Designing a minibinder against the dUTPase of Fructilactobacillus florum

The target dUTPase sequence, possibly one domain of the protein: MEFEKLQTAIINYYRTVDTKQQRAWGTGQHLAAALFDLDLNLADFAKTKRLGGGSTNSGRTAKQAYLEALKTFVLLATLLHWNQQIQLSSTGLAKIQQLPVDDNPKQITLYLAIKNMLLKAYYQHDQDCFQHAWQLFLKWGLVDDGYQPEALVAELLAQVTEKTAQMVNHEGE

The starting minibinder, 66 residues long: SEEEIQALIKKAGEVKDSFKGSIALLKEVEAVYKKAPPEDKDFLQLMIDLAFVYVPANKGNDDDDQ

This is the structural model for those sequences.
């Protein structure tokens, strides 16, 4: 699985955006913005789980919203230097995929649990809460929506790499 | 052990909509977690976290015979 390549691609993309936008942000501003973006993307995915079904506000598919949440999850981990807390192992993933599928109302409660754990991780600098949020996030996509981890990583890596290349091609020329 | 983990996964599927069952699952997963080797603790922690999601989500589900 190319997860380490994905992590590198995401931080490279972020640095490219940061440079292009000439941000003068300190570390705390980067962390707060990344947490806000992650929560926004998680809420966007959660919206597809409301009673009666639904799309995201952005017009994205559920998978696309999940991929945006995955991107910002990895970005936030990298900015916090907590990449060890979001590692993927074949054995761990195989066990997660055996867990029961939950219905849409229970998935809304799952979103609330992830949000709570992320806020605790942020305010208390709690690496364990961050890892717990990550594992719940994996269960949510891999089990409740049936996404394949290799496909998620490959699709996101391709998207991020292409976006970075587009920005570099226009940068100083 | 792997047998204990598989039994917990099966129980999670059986009790995911039961308030009392979710509380019992939480206690059982915690007991297995305490004695688990390090390689199993991440997954068992995820099961603890899921049980914590189920408990409040299932509040009121058992009213029919309780």
């Amino acid at each position: 699985m190319e997860f380490e390549k994905l992590q590198t691609a995401i931080i490279n993309y972020y640095r490219t955006v940061d440079t292009k936008q000439q941000r003068a942000w300190g570390t705390g501003q980067h962390l707060a913005a990344a947490l806000f973006d992650l929560d926004l993307n998680l809420a966007d995915f959660a919206k597809t789980k409301r009673l009666g079904g639904g799309s995201t506000n952005s017009g994205r598919t559920a998978k696309q919203a999940y991929l945006e949440a995955l991107k910002t999850f990895v970005l936030l981990a990298t900015l916090l230097h907590w990449n060890q807390q979001i590692q993927l192992s074949s054995t761990g993933l195989a066990k997660i995929q055996q867990l029961p599928v939950d219905d849409n109302p229970k998935q809304i409660t799952l979103y609330l649990a992830i949000k709570n754990m992320l806020l605790k991780a942020y305010y208390q600098h709690d690496q364990d809460c961050f890892q717990h949020a990550w594992q719940l996030f994996l269960k949510w996509g891999l089990v409740d929506d049936g996404y394949q981890p290799e496909a998620l990583v490959a699709e996101l890596l391709a998207q991020v790499t292409e976006k970075t290349a587009q920005m570099v091609n226009h940068e100083g020329e | 052990s792997e047998e204990e983990i598989q039994a917990l996964i099966k129980k999670a599927g059986e009790v995911k909509d039961s308030f009392k069952g979710s509380i019992a699952l939480l206690k059982e997963v915690e007991a297995v977690y305490k004695k688990a080797p390090p390689e199993d603790k991440d997954f068992l922690q995820l099961m603890i976290d899921l049980a914590f999601v189920y408990v409040p989500a299932n509040k009121g589900n058992d009213d029919d015979d309780q």

The site combines a target stretch from K95 to M117, including the loop from L99 to D103, with a helix bearing H132, Q135, L136 and K139. The binder lays its third helix across this surface, while its first helix and the following loop reach target K95, Q98, P100 and K106. All structures and binding changes here come from a computational model judging predicted interfaces, not from measurement. Each candidate is made from the running best, initially the starting design, and every replacement is in the binder.

Q: Binder L50, in the third helix, rests against target L99 and K139. Is L50F predicted to be harmful or helpful to the complex?

A: Very harmful. The model finds no reliable way to place the binder, so there are no new contacts to read. The aromatic ring may be too bulky for the space leucine fills.

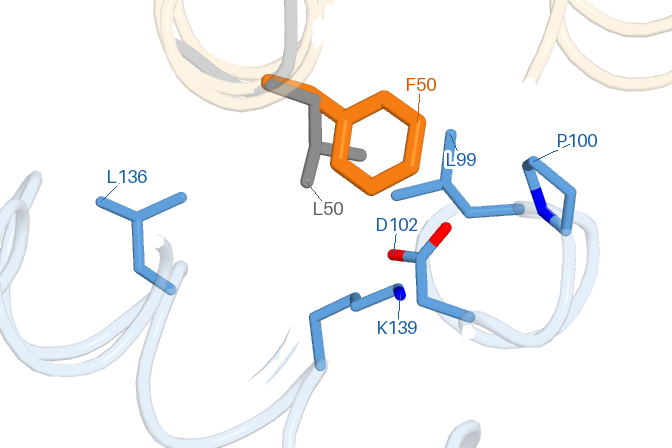
L50F near target L99, L136 and K139, with the old side chain gray, the new one orange and target residues blue. Throughout, dashed lines are the polar contacts of just the one model drawn; some don't hold up in repeat predictions, and the text doesn't count them.

Q: Binder D40, in the third helix, forms a salt bridge with target K95. Is the D40M variant expected to bind less well than the running best?

A: Yes, weaker binding is predicted. Methionine finds no lasting partner, so the charge pair is probably given up with nothing in return.

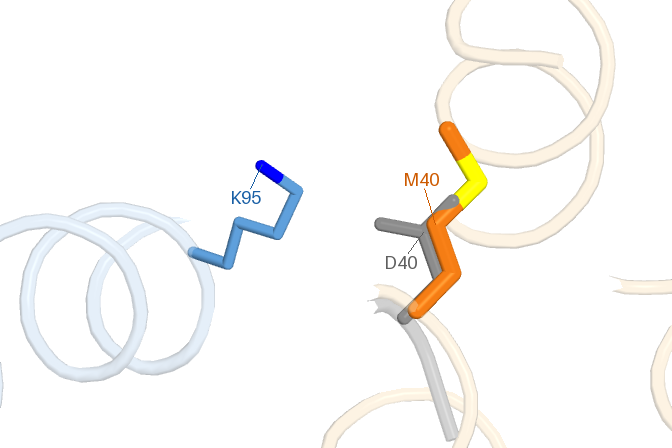
D40M beside target K95.

Q: Binder D42, on the same helix, hydrogen-bonds to target Q131. How does D42S stack up against the running best on predicted binding?

A: Roughly level, and it is not kept. Serine bonds to target Q135 instead, so one polar contact seems to stand in for another.

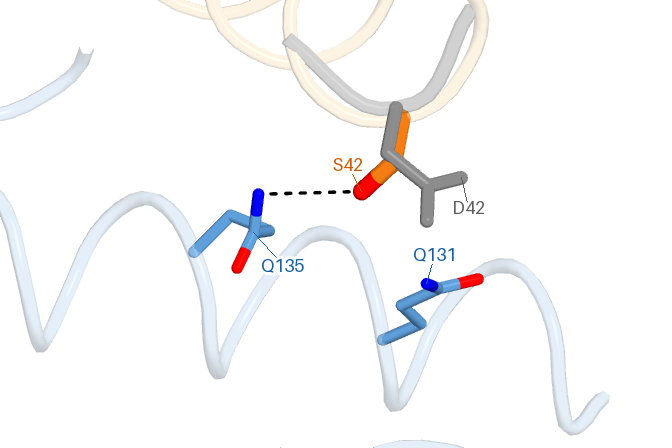
D42S with target Q131 and Q135.

Q: Returning to binder L50 and its contacts with target L99 and K139, is L50D predicted to harm or help the complex?

A: It harms it greatly, leaving no dependable modelled arrangement. Aspartate might seem a partner for the lysine, but burying a charge beside a leucine probably costs too much.

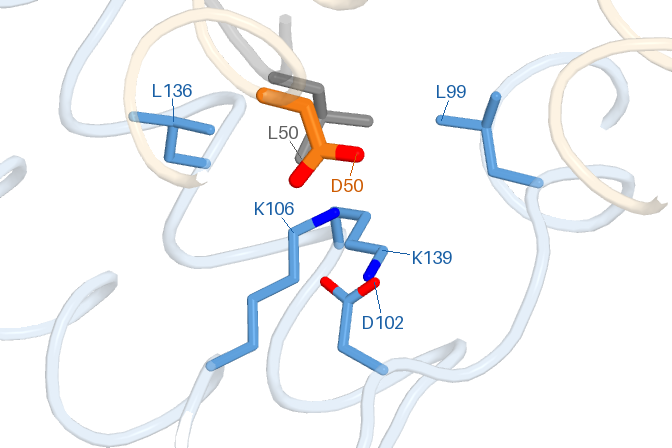
L50D among target L99, D102, L136 and K139.

Q: Binder K16, in the loop after the first helix, touches target P100 and makes a backbone hydrogen bond to target K106. Is weaker binding expected from K16E?

A: No, comparable binding is predicted, and the running best stays. The P100 contact goes, as does the salt bridge from binder E2 to target K95. The backbone bond needs no particular side chain and survives, which may explain the tolerance.

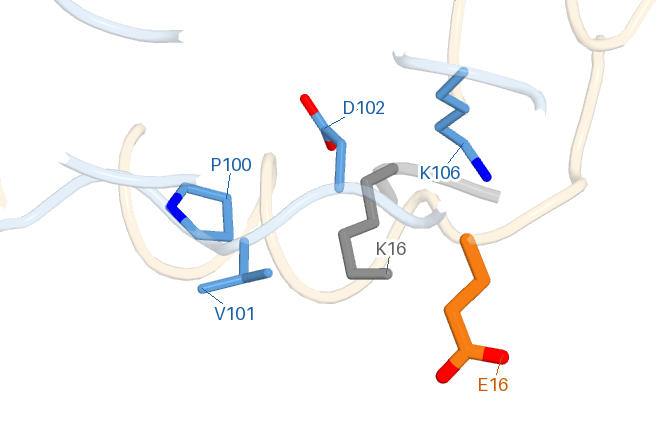
K16E near target P100, V101 and K106.

Q: Neither binder K11, in the first helix, nor N61, in the loop after the third, has a steady target contact. How does K11R + N61K compare with the running best?

A: Ahead of it on predicted binding, so both replacements are carried forward. R11 still has no regular partner, and K61 lies near the like charge of target K106. These contacts do not explain the gain.

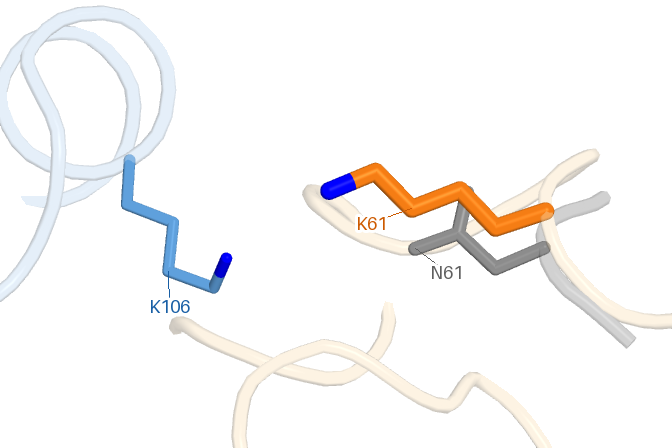
N61K beside target K106.

Q: In the third helix, binder Q45 touches target H132, and L46 nestles among target I96, L99, Q135 and L136. Is Q45K + L46I harmful or helpful to the modelled complex?

A: Very harmful. K45 still meets H132, but I46 keeps only I96 and Q135. Binder D49 gains a hydrogen bond to H132, while binder D40, D42 and L50 lose their links to target K95, Q131 and K139 respectively. The helix may sit differently, though neither replacement can be blamed alone.

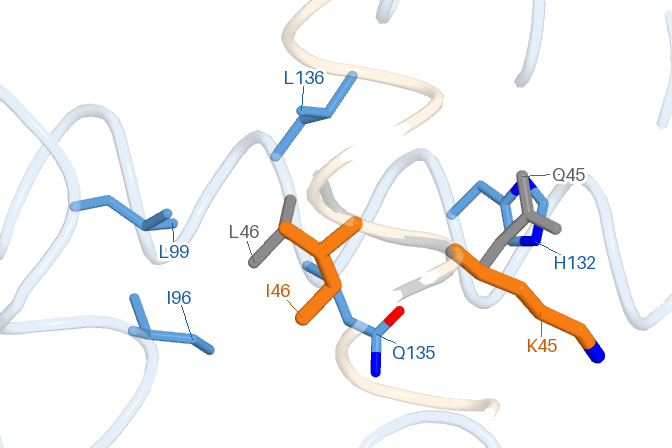
Q45K + L46I with target I96, L99, H132, Q135 and L136.

Q: Binder E2, in the first helix, grazes target K95. In the third, Y54 hydrogen-bonds to target D102 and lies against both it and K106, while A57 touches target T109. Binder K61 sits near K106. Is E2R + Y54F + A57E + K61M expected to bind less well?

A: Yes, far weaker binding is predicted, and the model cannot settle on a placement. Losing the tyrosine hydroxyl may contribute, but the accompanying charge changes obscure the cause.

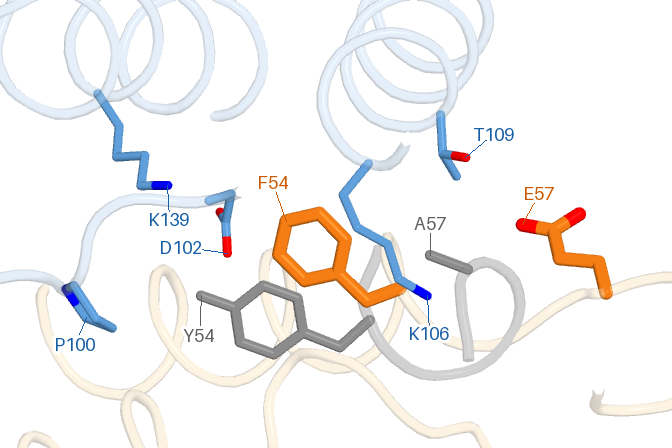
Y54F + A57E near target D102, K106 and T109.

Q: With binder Y54 bonded to target D102 and leaning on K106, how does Y54K alone stack up on predicted binding?

A: Far behind the running best. Lysine forms a salt bridge with D102, but the ring's packing is gone and binder K16 leaves target P100. An exposed charge pair apparently cannot replace a ring that both packs and hydrogen-bonds.

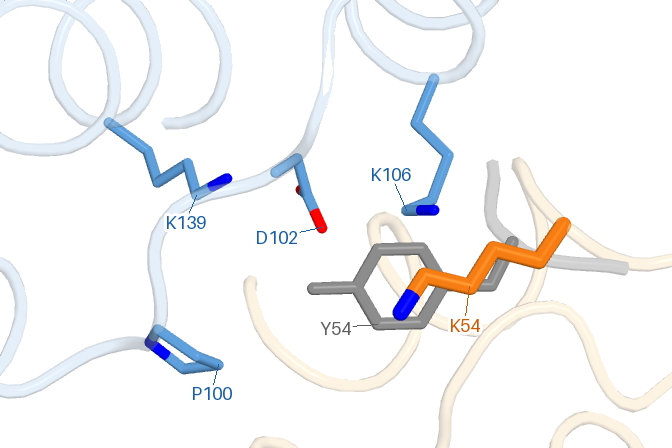
Y54K with target P100, D102 and K106.

Q: Binder F43, in the third helix, covers target K95, I96 and L99. Is F43L predicted to be harmful or helpful?

A: Harmful, by a large margin. Leucine reaches K95 and L99 but misses I96. Hydrophobic character alone seems insufficient, and the broad, flat ring probably fills this patch better.

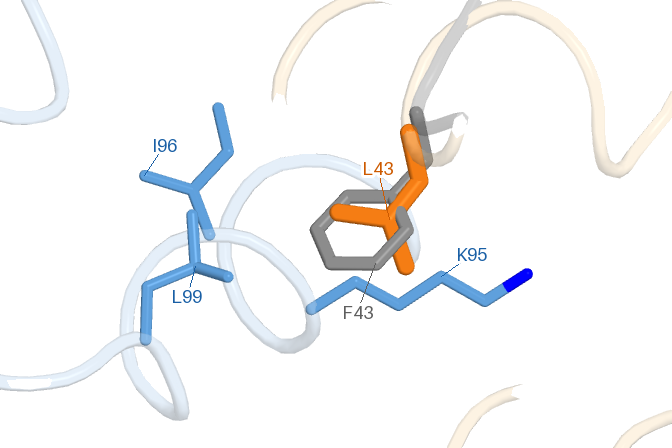
F43L against target K95, I96 and L99.

Q: Binder F52, also in the third helix, makes no persistent target contact. Is F52A expected to bind less well than the running best?

A: No, better binding is predicted, and F52A is carried forward. Alanine makes no steady contact either, so the interface offers no explanation. An effect on the binder's own helix is possible, since alanine favors helices.

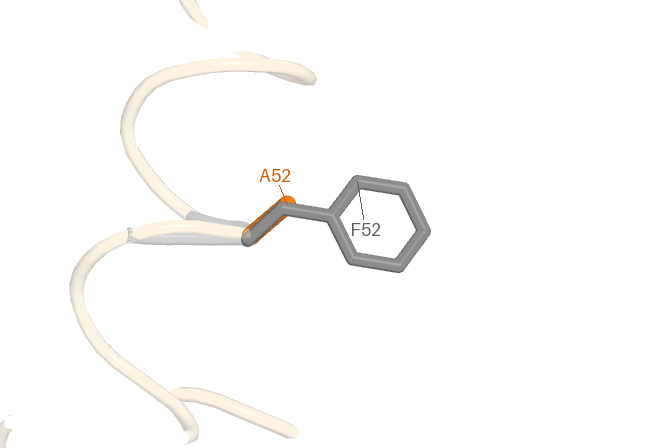
F52A, with no target residue near enough to draw.

Q: Binder D49, in the third helix, lies against target M117 and L136, and Y54 engages target D102 and K106. How does D49N + Y54I stack up?

A: Behind the running best on predicted binding. N49 keeps both neighbors, whereas I54 keeps only K106. Binder L50 picks up target L136, but binder K16 loses target P100 and V101. Losing D102 is a plausible cause, although the paired replacements leave that open.

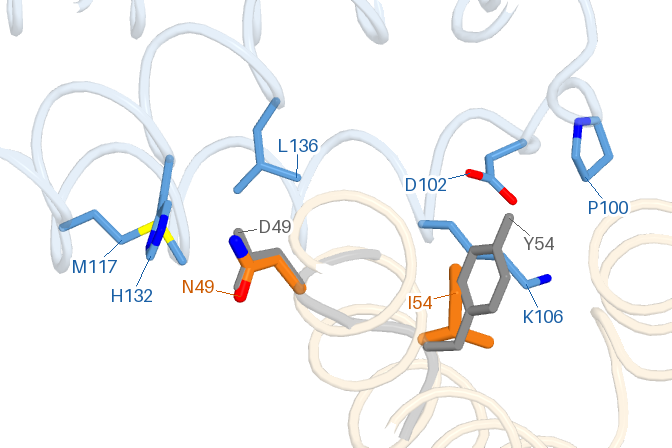
D49N + Y54I with target D102, K106, M117 and L136.

Q: Binder F43 now rests on target K95 and L99, and D49 on target M117 and L136. Is F43H + D49E predicted to harm or help the complex?

A: It harms it severely, and no trustworthy bound structure emerges. A more polar ring may suit the patch around L99 poorly, but the longer acid could also be responsible.

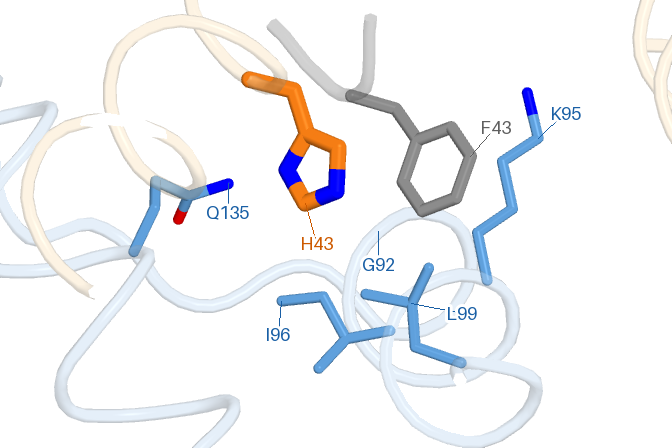
F43H, overlaid on the earlier design's pose, near target K95, I96 and L99.

Q: Binder E2 only brushes target K95, while L46 contacts target I96, L99, Q135 and L136. Is weaker binding expected from E2D + L46Y?

A: Yes, much weaker binding is predicted. D2 has no stable partner, and Y46 trades I96 for target K139. Binder D49 gains a hydrogen bond to target H132, but binder D40, D42 and F43 lose target K95, Q131 and L99 respectively. The large ring may displace its neighbors, though it is not tested alone.

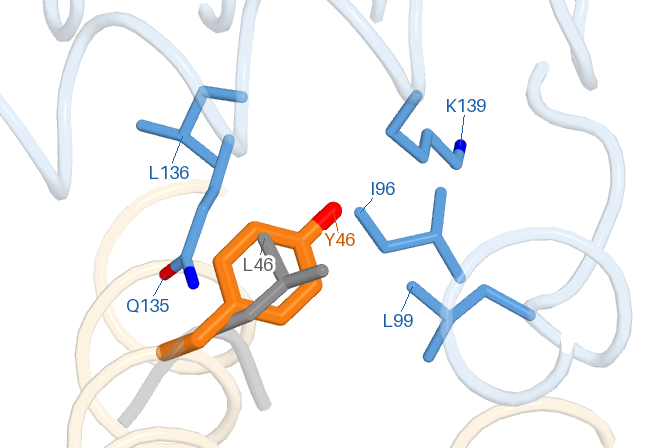
L46Y among target I96, L99, Q135, L136 and K139.

Q: Binder F19, in the second helix, has no regular contact with the target. How does F19H compare on predicted binding?

A: Roughly level, so the running best is unchanged. Histidine does not engage the target either, which probably explains the indifference.

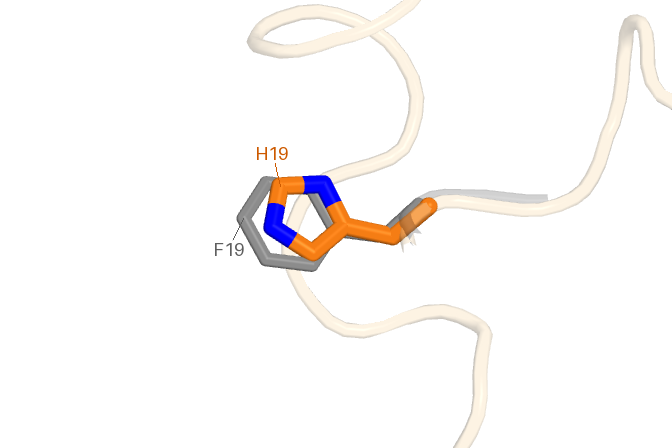
F19H, with no target residue within drawing range.

Q: Binder E3, in the first helix, has no steady partner. In the third, D42 bonds to target Q131, L46 meets target I96, L99, Q135 and L136, and P56 skims target T109. Is E3A + D42P + L46T + P56I harmful or helpful to the modelled complex?

A: Helpful, and all four are carried forward. I56 now sits against T109, while A3 and P42 make no lasting contact, T46 keeps only Q135, and binder K16 loses target P100. Exchanging a helix proline for a side chain that packs may outweigh these losses, but no single replacement can take the credit.

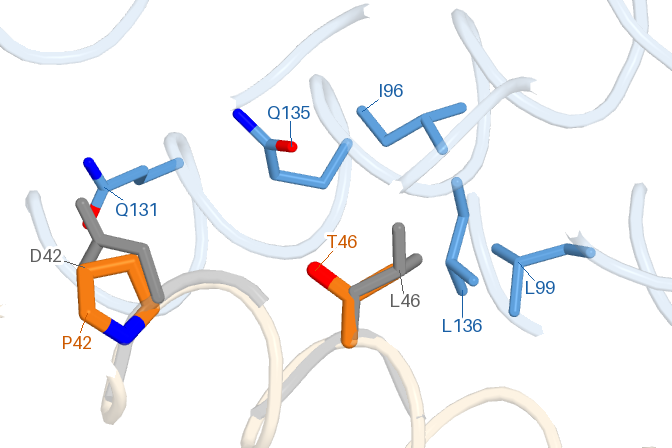
D42P + L46T with target I96, L99, Q131, Q135 and L136.

Q: Binder Y54 still hydrogen-bonds to target D102 and presses on it and K106. Is Y54L expected to bind less well than the running best?

A: Yes, weaker binding is predicted. Leucine retains K106 but loses D102. Binder L50 gains target L136, and binder E2 loses its salt bridge to target K95. A purely hydrophobic side chain seems to do only part of tyrosine's job.

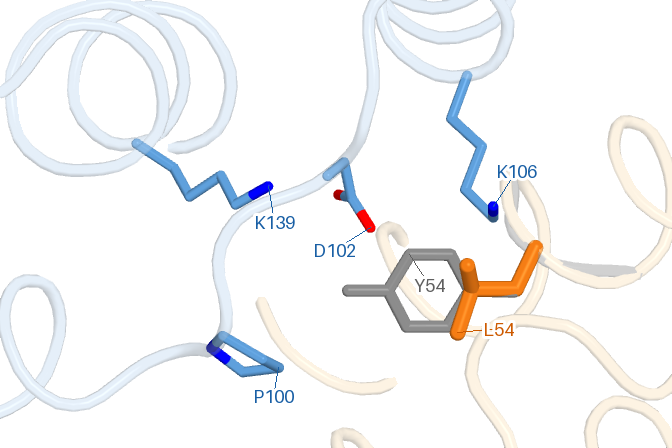
Y54L near target P100, D102 and K106.

The best design overall carries E3A + K11R + D42P + L46T + F52A + P56I + N61K. It is predicted to bind far better than the start, with a confidently modelled interface.

Its sequence: SEAEIQALIKRAGEVKDSFKGSIALLKEVEAVYKKAPPEDKPFLQTMIDLAAVYVIANKGKDDDDQ

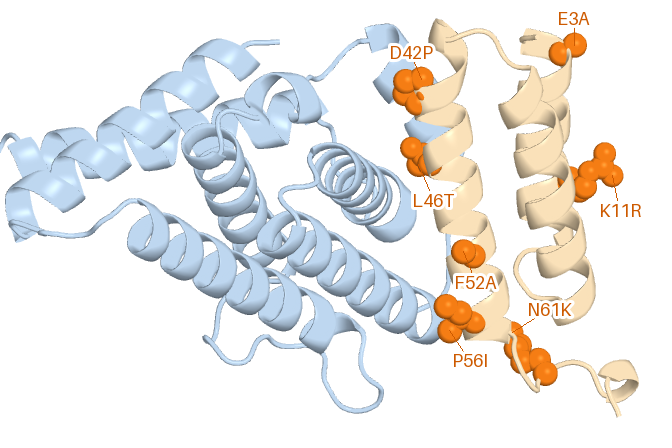
The final complex, with the target pale blue, the binder pale orange and side chains that differ from the start as orange spheres.

The predictions favor a binder whose third helix carries the interface through three side chains: phenylalanine at 43 over target K95 and L99, leucine at 50 against target L99 and K139, and tyrosine at 54 bonding to target D102 while resting on K106. An acid at binder position 40, paired with target K95, supports them. Alanine is preferred to phenylalanine at 52. Isoleucine at 56, against target T109, belongs to a favored combination, as does the pair of arginine at 11 and lysine at 61. Positions 16, 19 and 42 tolerate the replacements tried.

The predictions disfavor phenylalanine or aspartate at binder position 50, leucine at 43, methionine at 40, and lysine or leucine at 54. Position 46 is less clear: small threonine appears in a favored candidate despite reduced packing, whereas isoleucine and tyrosine appear in strongly disfavored ones that both lose the salt bridge from binder D40 to target K95. A replacement there is best judged by what happens to the neighboring contacts as well as its own.